Mutating a minibinder against the chaperone YadV

The target was the putative fimbrial chaperone YadV from Citrobacter freundii, possibly a single domain of it: MFYRPSGLTDIASDAPKKLQWQLRNKNGQAVVHVINPTGYFVSFNSISAIVGGKKYNIKNSMIAPKSEFELSVAGLNGSPGKATIDYIAISDFGGPINGKVEI

The starting design was a 94-residue minibinder: SASVEVQRARYDGVSALGVQVEDARGNVYFVKVESRGDRVRAVVQVNGRAIPVAISQSQARRLAEALLRRSEELGRPLTIEDALEVVREFLRSQ

Backbone model:
Amino acid sequence: MFYRPSGLTDIASDAPKKLQWQLRNKNGQAVVHVINPTGYFVSFNSISAIVGGKKYNIKNSMIAPKSEFELSVAGLNGSPGKATIDYIAISDFGGPINGKVEI
Amino acid sequence: SASVEVQRARYDGVSALGVQVEDARGNVYFVKVESRGDRVRAVVQVNGRAIPVAISQSQARRLAEALLRRSEELGRPLTIEDALEVVREFLRSQ
Repeated sequence: MFYRPSGLTDIASDAPKKLQWQLRNKNGQAVVHVINPTGYFVSFNSISAIVGGKKYNIKNSMIAPKSEFELSVAGLNGSPGKATIDYIAISDFGGPINGKVEI
Repeated sequence: SASVEVQRARYDGVSALGVQVEDARGNVYFVKVESRGDRVRAVVQVNGRAIPVAISQSQARRLAEALLRRSEELGRPLTIEDALEVVREFLRSQ
């Protein structure tokens, strides 16, 4: 049996929107750094980066609670000035959560 | 190609384990287990849905691999009903 403090379940559906995204360069490769400050795993059904009008798919992943992760963007090199992250996350209650973040 | 990824976290007395499997077609499935003291919460996520399951952290990877094998055997993405059958067979074999 799971124990949950009152109110915790309504925070779970908001977890994808609380992720912090940064675009970085690592050894000539563009990477997306993601910080999950929440107490929930965030699972992605899809993630892509849009840079200069071009879409780059990112391998599906999950991000553990209170953790950070780097996502390689295959085919994207250098240090792009900005990107849009477009994602579909899976909530703990089921159903997709769409997100779009300019970074 | 198929893959298995595992992530762990500990915070505020919670031990969390997530297993992601991806079949050769790119379909992904997740098994997530959280433990706090003697309390365990586990779910399987398939097709955008979360299915509560009664497993321990030590079973998470094996269940995820069972989902992967079934997805590859069927040659299509698992439905919720497929995942429920995998879970039932897995639990019966434990």

The site combined the target's hydrophobic Phe41, Met62, Pro65 and Ile90 with accessible backbone around Asn60 to Ala64 and the acidic Asp92. The binder faced it with side chains from its β-strands. All structures and binding effects here were predicted by computation, and none was measured. Each round mutated the parent, meaning the best binder so far.

1. With tyrosine in place of Arg49, predicted affinity came out about even with the parent's. The arginine, on strand 5, had only grazed target Gly94, and the tyrosine found no lasting contact. The parent was retained.

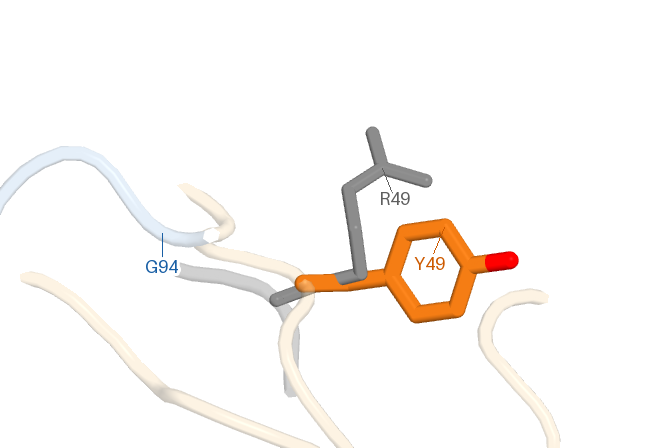
Tyrosine (orange) in place of Arg49 (gray), with target Gly94 (blue). Here and below, any dashes link polar atoms that lie close in one sampled model; the description keeps to bonds found in a majority of the models.

2. Histidine in place of Ala9 was classed as strongly affinity-reducing in the prediction and was discarded. The alanine, on strand 1, had rested against target Pro65, whereas the mutant could not be placed reliably. The ring probably needed more room than this spot offered.

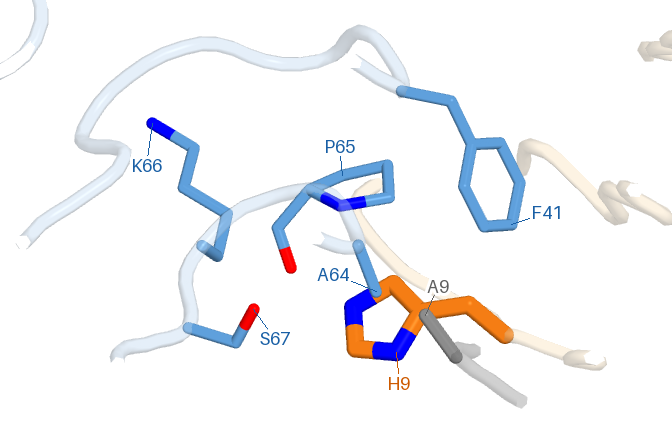
Histidine in place of Ala9, with target Phe41, Ala64, Pro65 and Lys66.

3. Tyrosine in place of Ala16 reduced predicted binding and was dropped. Like the alanine, this strand 2 tyrosine lay against target Phe41 and Pro65, and it added a hydrogen bond to the backbone of target Gly39. However, binder Tyr11 lost its own bond to that backbone and its packing against target Pro65, suggesting that the new ring displaced a useful neighbor.

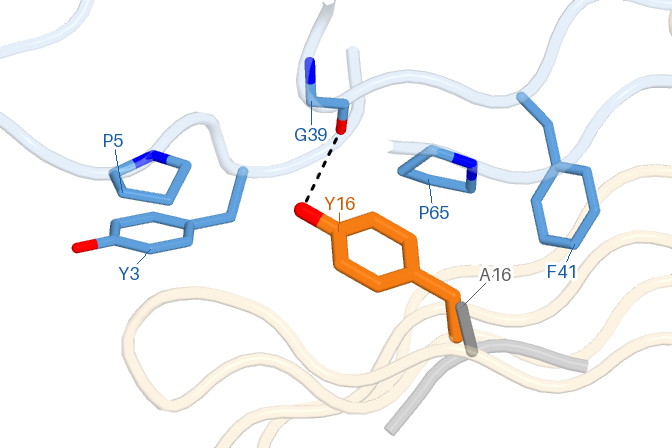
Tyrosine in place of Ala16, with target Gly39, Phe41 and Pro65.

4. With serine in place of Gly18, computed affinity fell far behind the parent's, so glycine stayed. This strand 2 residue had lightly touched target Phe41 and Met62, and the mutant had no dependable binding pose. Even a small polar side chain may have crowded those hydrophobic groups.

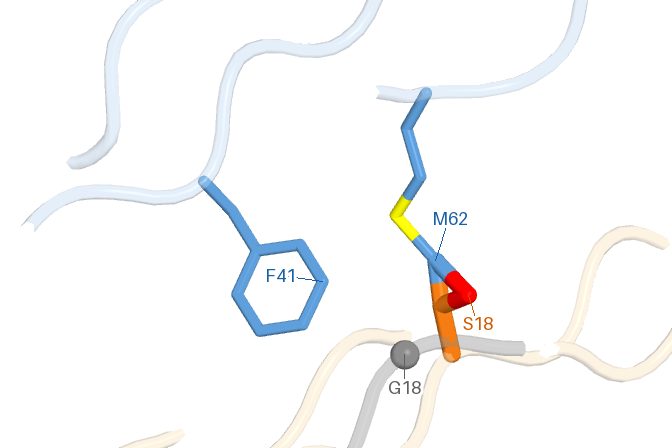
Serine in place of Gly18, with target Phe41 and Met62.

5. Tryptophan in place of Arg8 was predicted to be affinity-neutral and was not kept. Both side chains on strand 1 merely brushed target Ala64, so the large ring added no real packing.

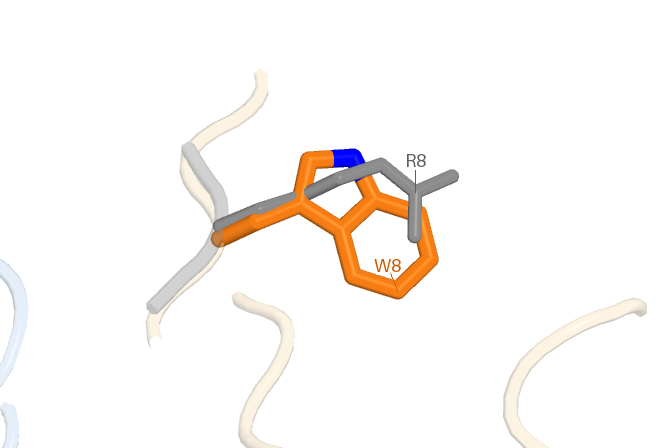
Tryptophan in place of Arg8, with no target residue near enough to show.

6. Tyrosine in place of Phe30 did essentially nothing to modelled binding, and the parent stood. The ring, on strand 3, still met target Ser43 and Met62 and gained hydrogen bonds to the backbone of target Phe44 and Ser61, but it left target Ile90. The lost packing and the cost of burying a hydroxyl may have offset the new bonds.

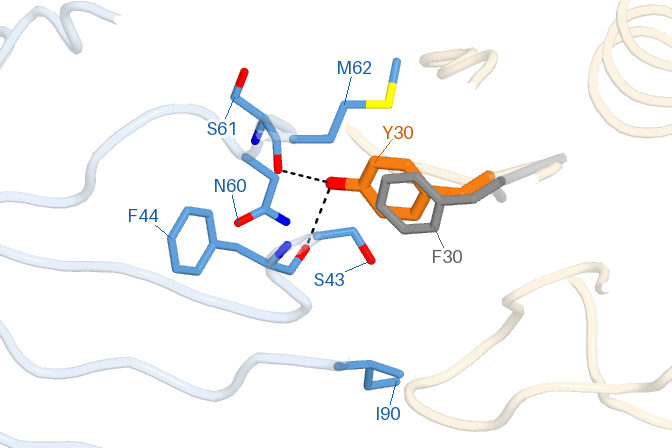
Tyrosine in place of Phe30, with target Ser43, Phe44, Ser61, Met62 and Ile90.

7. Threonine in place of Gln7 came out behind the parent in predicted affinity and was rejected. From strand 1, glutamine had hydrogen-bonded to the backbone of target Met62 and Ala64. Threonine, probably too short to do so, leaned on target Phe41 instead. Binder Ala9 and Gln20 also lost packing.

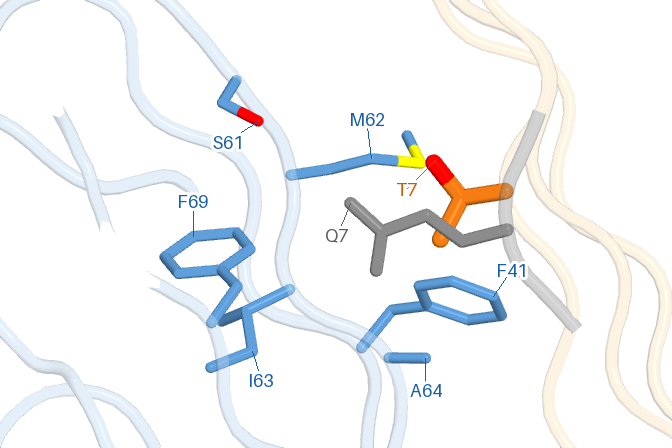
Threonine in place of Gln7, with target Phe41, Met62 and Ala64.

8. Isoleucine in place of Val40 was computed to be affinity-neutral and was set aside. A faint contact from strand 4 to target Phe2 disappeared, as did the packing of binder Val28 against target Asn60, at no evident cost.

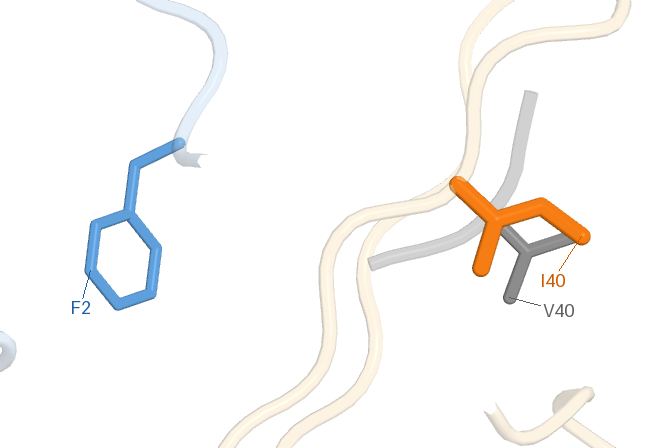
Isoleucine in place of Val40, with target Phe2.

9. Serine in place of Glu34 improved predicted binding, giving a new parent. The glutamate, on strand 3, had only skimmed target Phe2 and Gly39. Serine made no stable contact, and binder Gly48 lost its backbone hydrogen bond with target Gly95, so the contacts did not explain the gain. Removing a negative charge near target Asp92 may have helped.

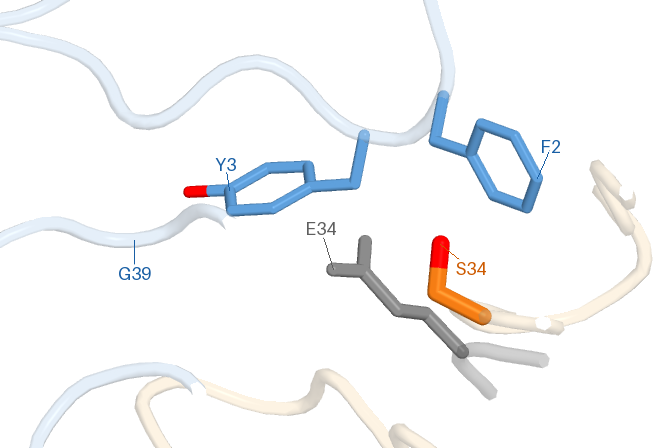
Serine in place of Glu34, with target Phe2, Tyr3 and Gly39.

10. Tyrosine in place of Ser34 came out ahead in computed affinity and was carried forward. Where serine had made no lasting contact, tyrosine packed against target Tyr40 and Phe41 and hydrogen-bonded to the target's Phe41 backbone and Asp92. A long aromatic side chain with a polar tip seemed to suit this mixed surface, although binder Gln20 lost its packing against target Ser61.

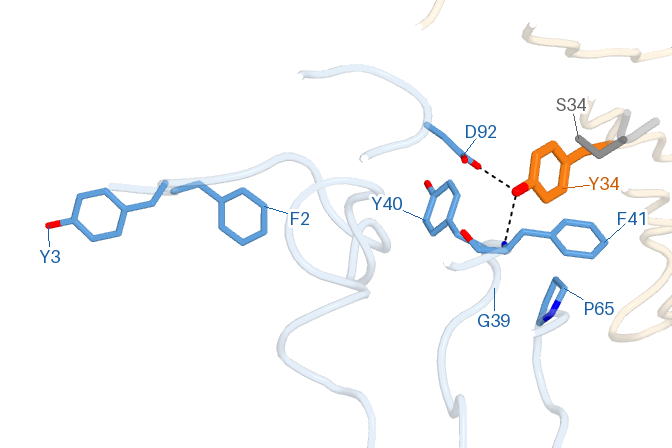
Tyrosine in place of Ser34, with target Tyr40, Phe41 and Asp92.

11. Proline in place of Val28, tyrosine in place of Phe30 and arginine in place of Leu84 were together predicted to be affinity-enhancing, and all entered the parent. On strand 3, Pro28 settled against target Asn60, which valine had only grazed. Tyr30 hydrogen-bonded to the backbone of target Phe44 and Ser61, this time also packing against both and against target Ile90. Arg84, on helix 2, made no steady contact. Since Tyr30 alone had been neutral in round 6, its value may have depended on its neighbors, but no single mutation could be credited.

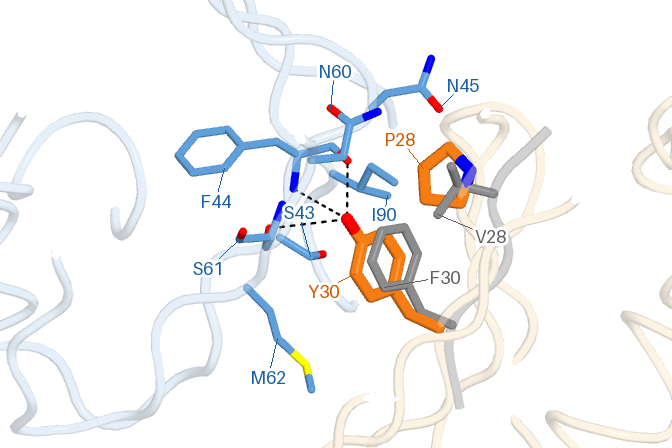
Tyrosine in place of Phe30 and proline in place of Val28, with target Phe44, Asn60, Ser61 and Ile90.

12. Valine in place of Pro28, phenylalanine in place of Tyr30 and glutamate in place of Tyr34 greatly reduced expected binding and were discarded. These reversions loosened the contact with target Asn60 and removed the hydrogen bonds of both tyrosines, along with much of their packing. Only Arg84 still differed from the start, and it evidently could not sustain the gains alone.

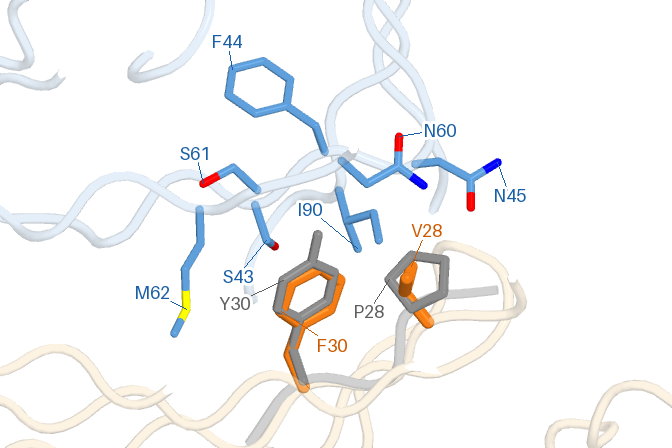
Phenylalanine in place of Tyr30 and valine in place of Pro28, with target Phe44, Asn60, Ser61 and Met62.

13. With aspartate in place of Tyr34, predicted affinity trailed the parent's, so tyrosine stayed. The short acid lost the contacts with target Tyr40, Phe41 and Asp92, and the last of these may also have repelled it.

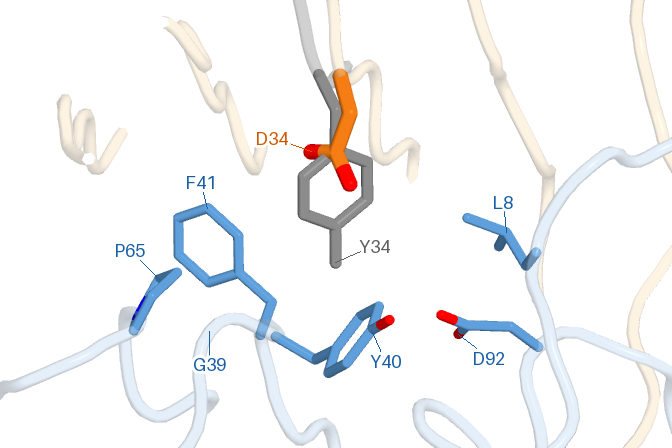
Aspartate in place of Tyr34, with target Tyr40, Phe41 and Asp92.

14. Phenylalanine in place of Leu17, valine in place of Pro28 and isoleucine in place of Tyr30 were jointly modelled as strongly affinity-reducing and were dropped. Position 17, on strand 2, only brushed target Phe41 before and after. Val28 lost target Asn60, while Ile30 lost the tyrosine's hydrogen bonds and scarcely reached target Ser43 and Met62. The strand 3 losses seemed the likelier cause, though this round did not separate the mutations.

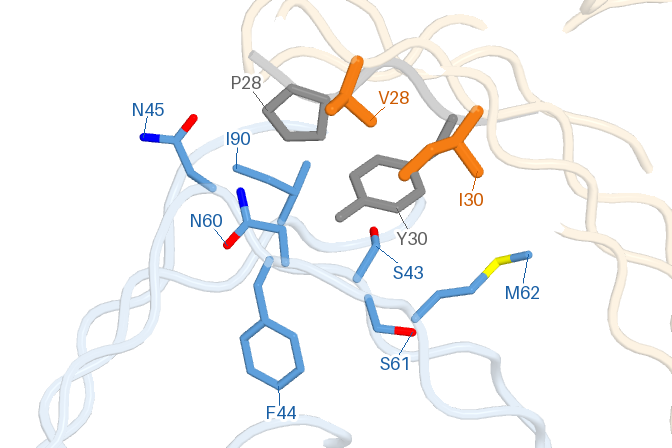
Isoleucine in place of Tyr30 and valine in place of Pro28, with target Ser43, Asn60 and Met62.

15. Histidine in place of Tyr30 sharply weakened predicted binding and was rejected. The smaller ring still met target Ser43 and Met62, but lost target Ile90 and the bonds to the backbone of target Phe44 and Ser61. Binder Pro28, Gln45 and Gly48 lost contacts too. Aromatic character was apparently insufficient without tyrosine's reach.

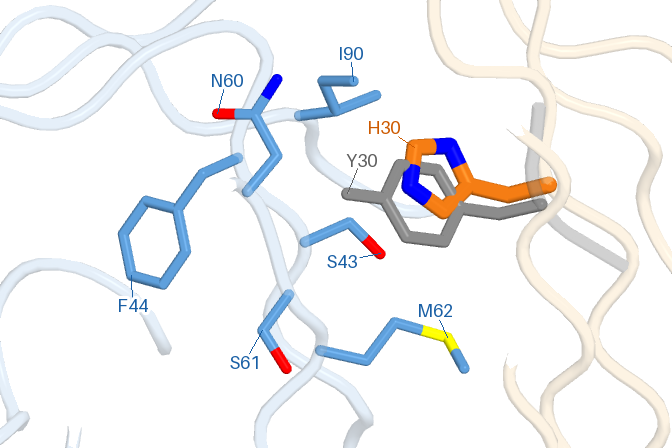
Histidine in place of Tyr30, with target Ser43, Phe44, Ser61, Met62 and Ile90.

16. Serine in place of Pro28 came out far behind in modelled affinity, so proline stayed. Serine traded packing against target Asn60 for a hydrogen bond to target Asn45. The binder shifted, and although its Gln7 and Ala9 found new packing, Gln7 lost its bonds to the backbone of target Met62 and Ala64. Proline's rigid ring may have helped hold the parent's alignment.

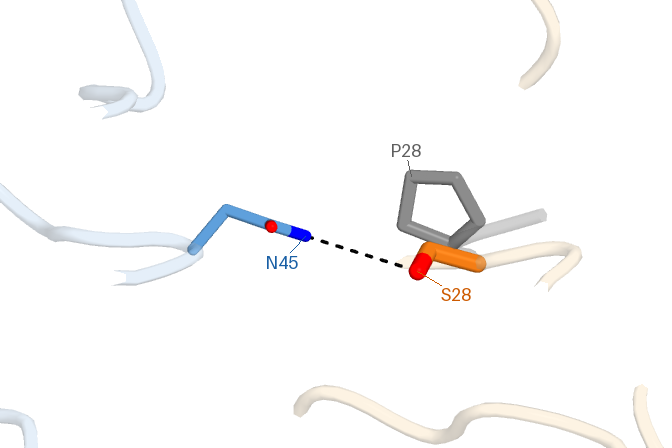
Serine in place of Pro28, with target Asn45 and the old binder overlaid on the new pose.

17. Phenylalanine in place of Gln45 was predicted to be affinity-reducing and was not kept. From strand 4, glutamine had hydrogen-bonded to target Ser43 and Asp92 and to the backbone of target Ile90 and Ser91. The ring lay against target Ile90, Ser91 and Asp92 but replaced none of those bonds, probably leaving polar groups without partners.

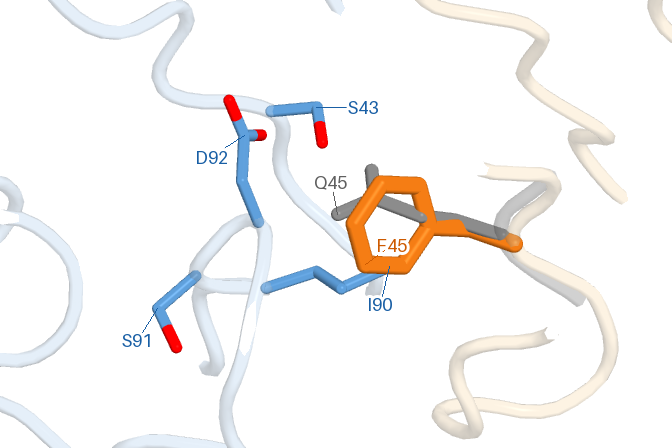
Phenylalanine in place of Gln45, with target Ser43, Ile90, Ser91 and Asp92.

18. Isoleucine in place of Tyr30, lysine in place of Arg39 and tyrosine in place of Ala50 lowered computed binding and were discarded. Lys39, on strand 4, newly reached target Tyr3. Tyr50, on strand 5, turned glancing contacts into packing against target Asp92 and Phe93, with a hydrogen bond to the latter's backbone. These additions apparently could not make up for the packing and bonds lost with Tyr30.

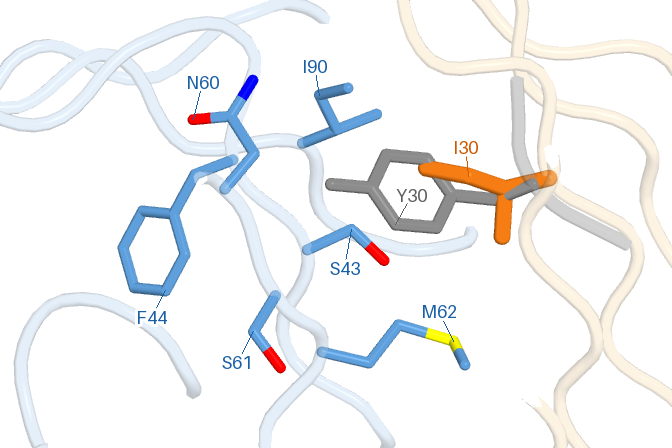
Isoleucine in place of Tyr30, with target Ser43, Phe44, Ser61, Met62 and Ile90.

19. With tryptophan in place of Val43, predicted affinity came out about level, and the parent was retained. On strand 4, tryptophan kept valine's contact with target Asp92 and added target Phe93. In a possible trade-off, binder Gln20 lost packing against target Met62, and binder Gln45 lost its bond to the backbone of target Ile90.

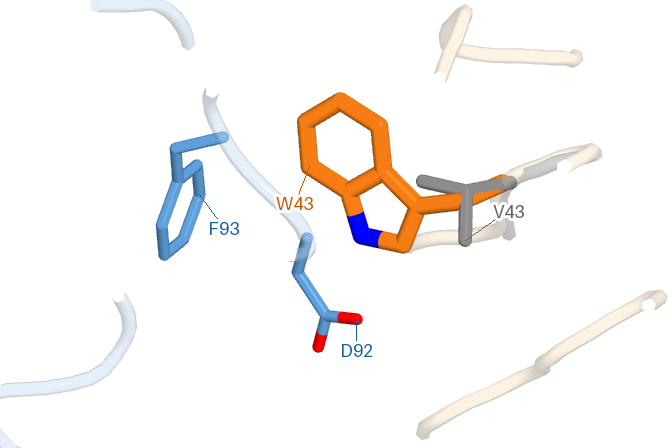
Tryptophan in place of Val43, with target Asp92 and Phe93.

The best design emerged from round 11, carrying Pro28, Tyr30, Tyr34 and Arg84. It had a confidently modelled interface and was predicted to bind far better than the start: SASVEVQRARYDGVSALGVQVEDARGNPYYVKVYSRGDRVRAVVQVNGRAIPVAISQSQARRLAEALLRRSEELGRPLTIEDAREVVREFLRSQ

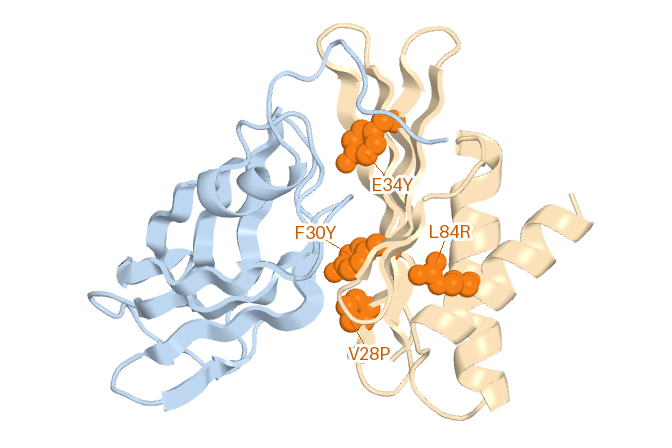
The final complex, with the target pale blue, the binder pale orange and the side chains that differ from the start as orange spheres.

Against YadV, the predictions favored side chains that combined packing with hydrogen bonds to the target's backbone. On binder strand 3, that meant tyrosine at 34, beside target Tyr40, Phe41 and Asp92, and tyrosine at 30, bridging target Phe44 and Ser61, accompanied by proline at 28. Glutamine was preferred at binder positions 7 and 45, apparently for its reach and polar amide. Binder Tyr11, Gln20 and Lys32, the last forming a salt bridge with target Asp92, also supported the interface but were never mutated.

The predictions also favored keeping binder Ala9, Ala16 and Gly18 small where they faced target Phe41, Met62 and Pro65. They disfavored acids at binder position 34, shorter side chains at 30, serine at 28 and exchanging hydrogen bonds for bulk at 45. Larger or aromatic residues at 8, 40, 43 and 49 brought no predicted benefit.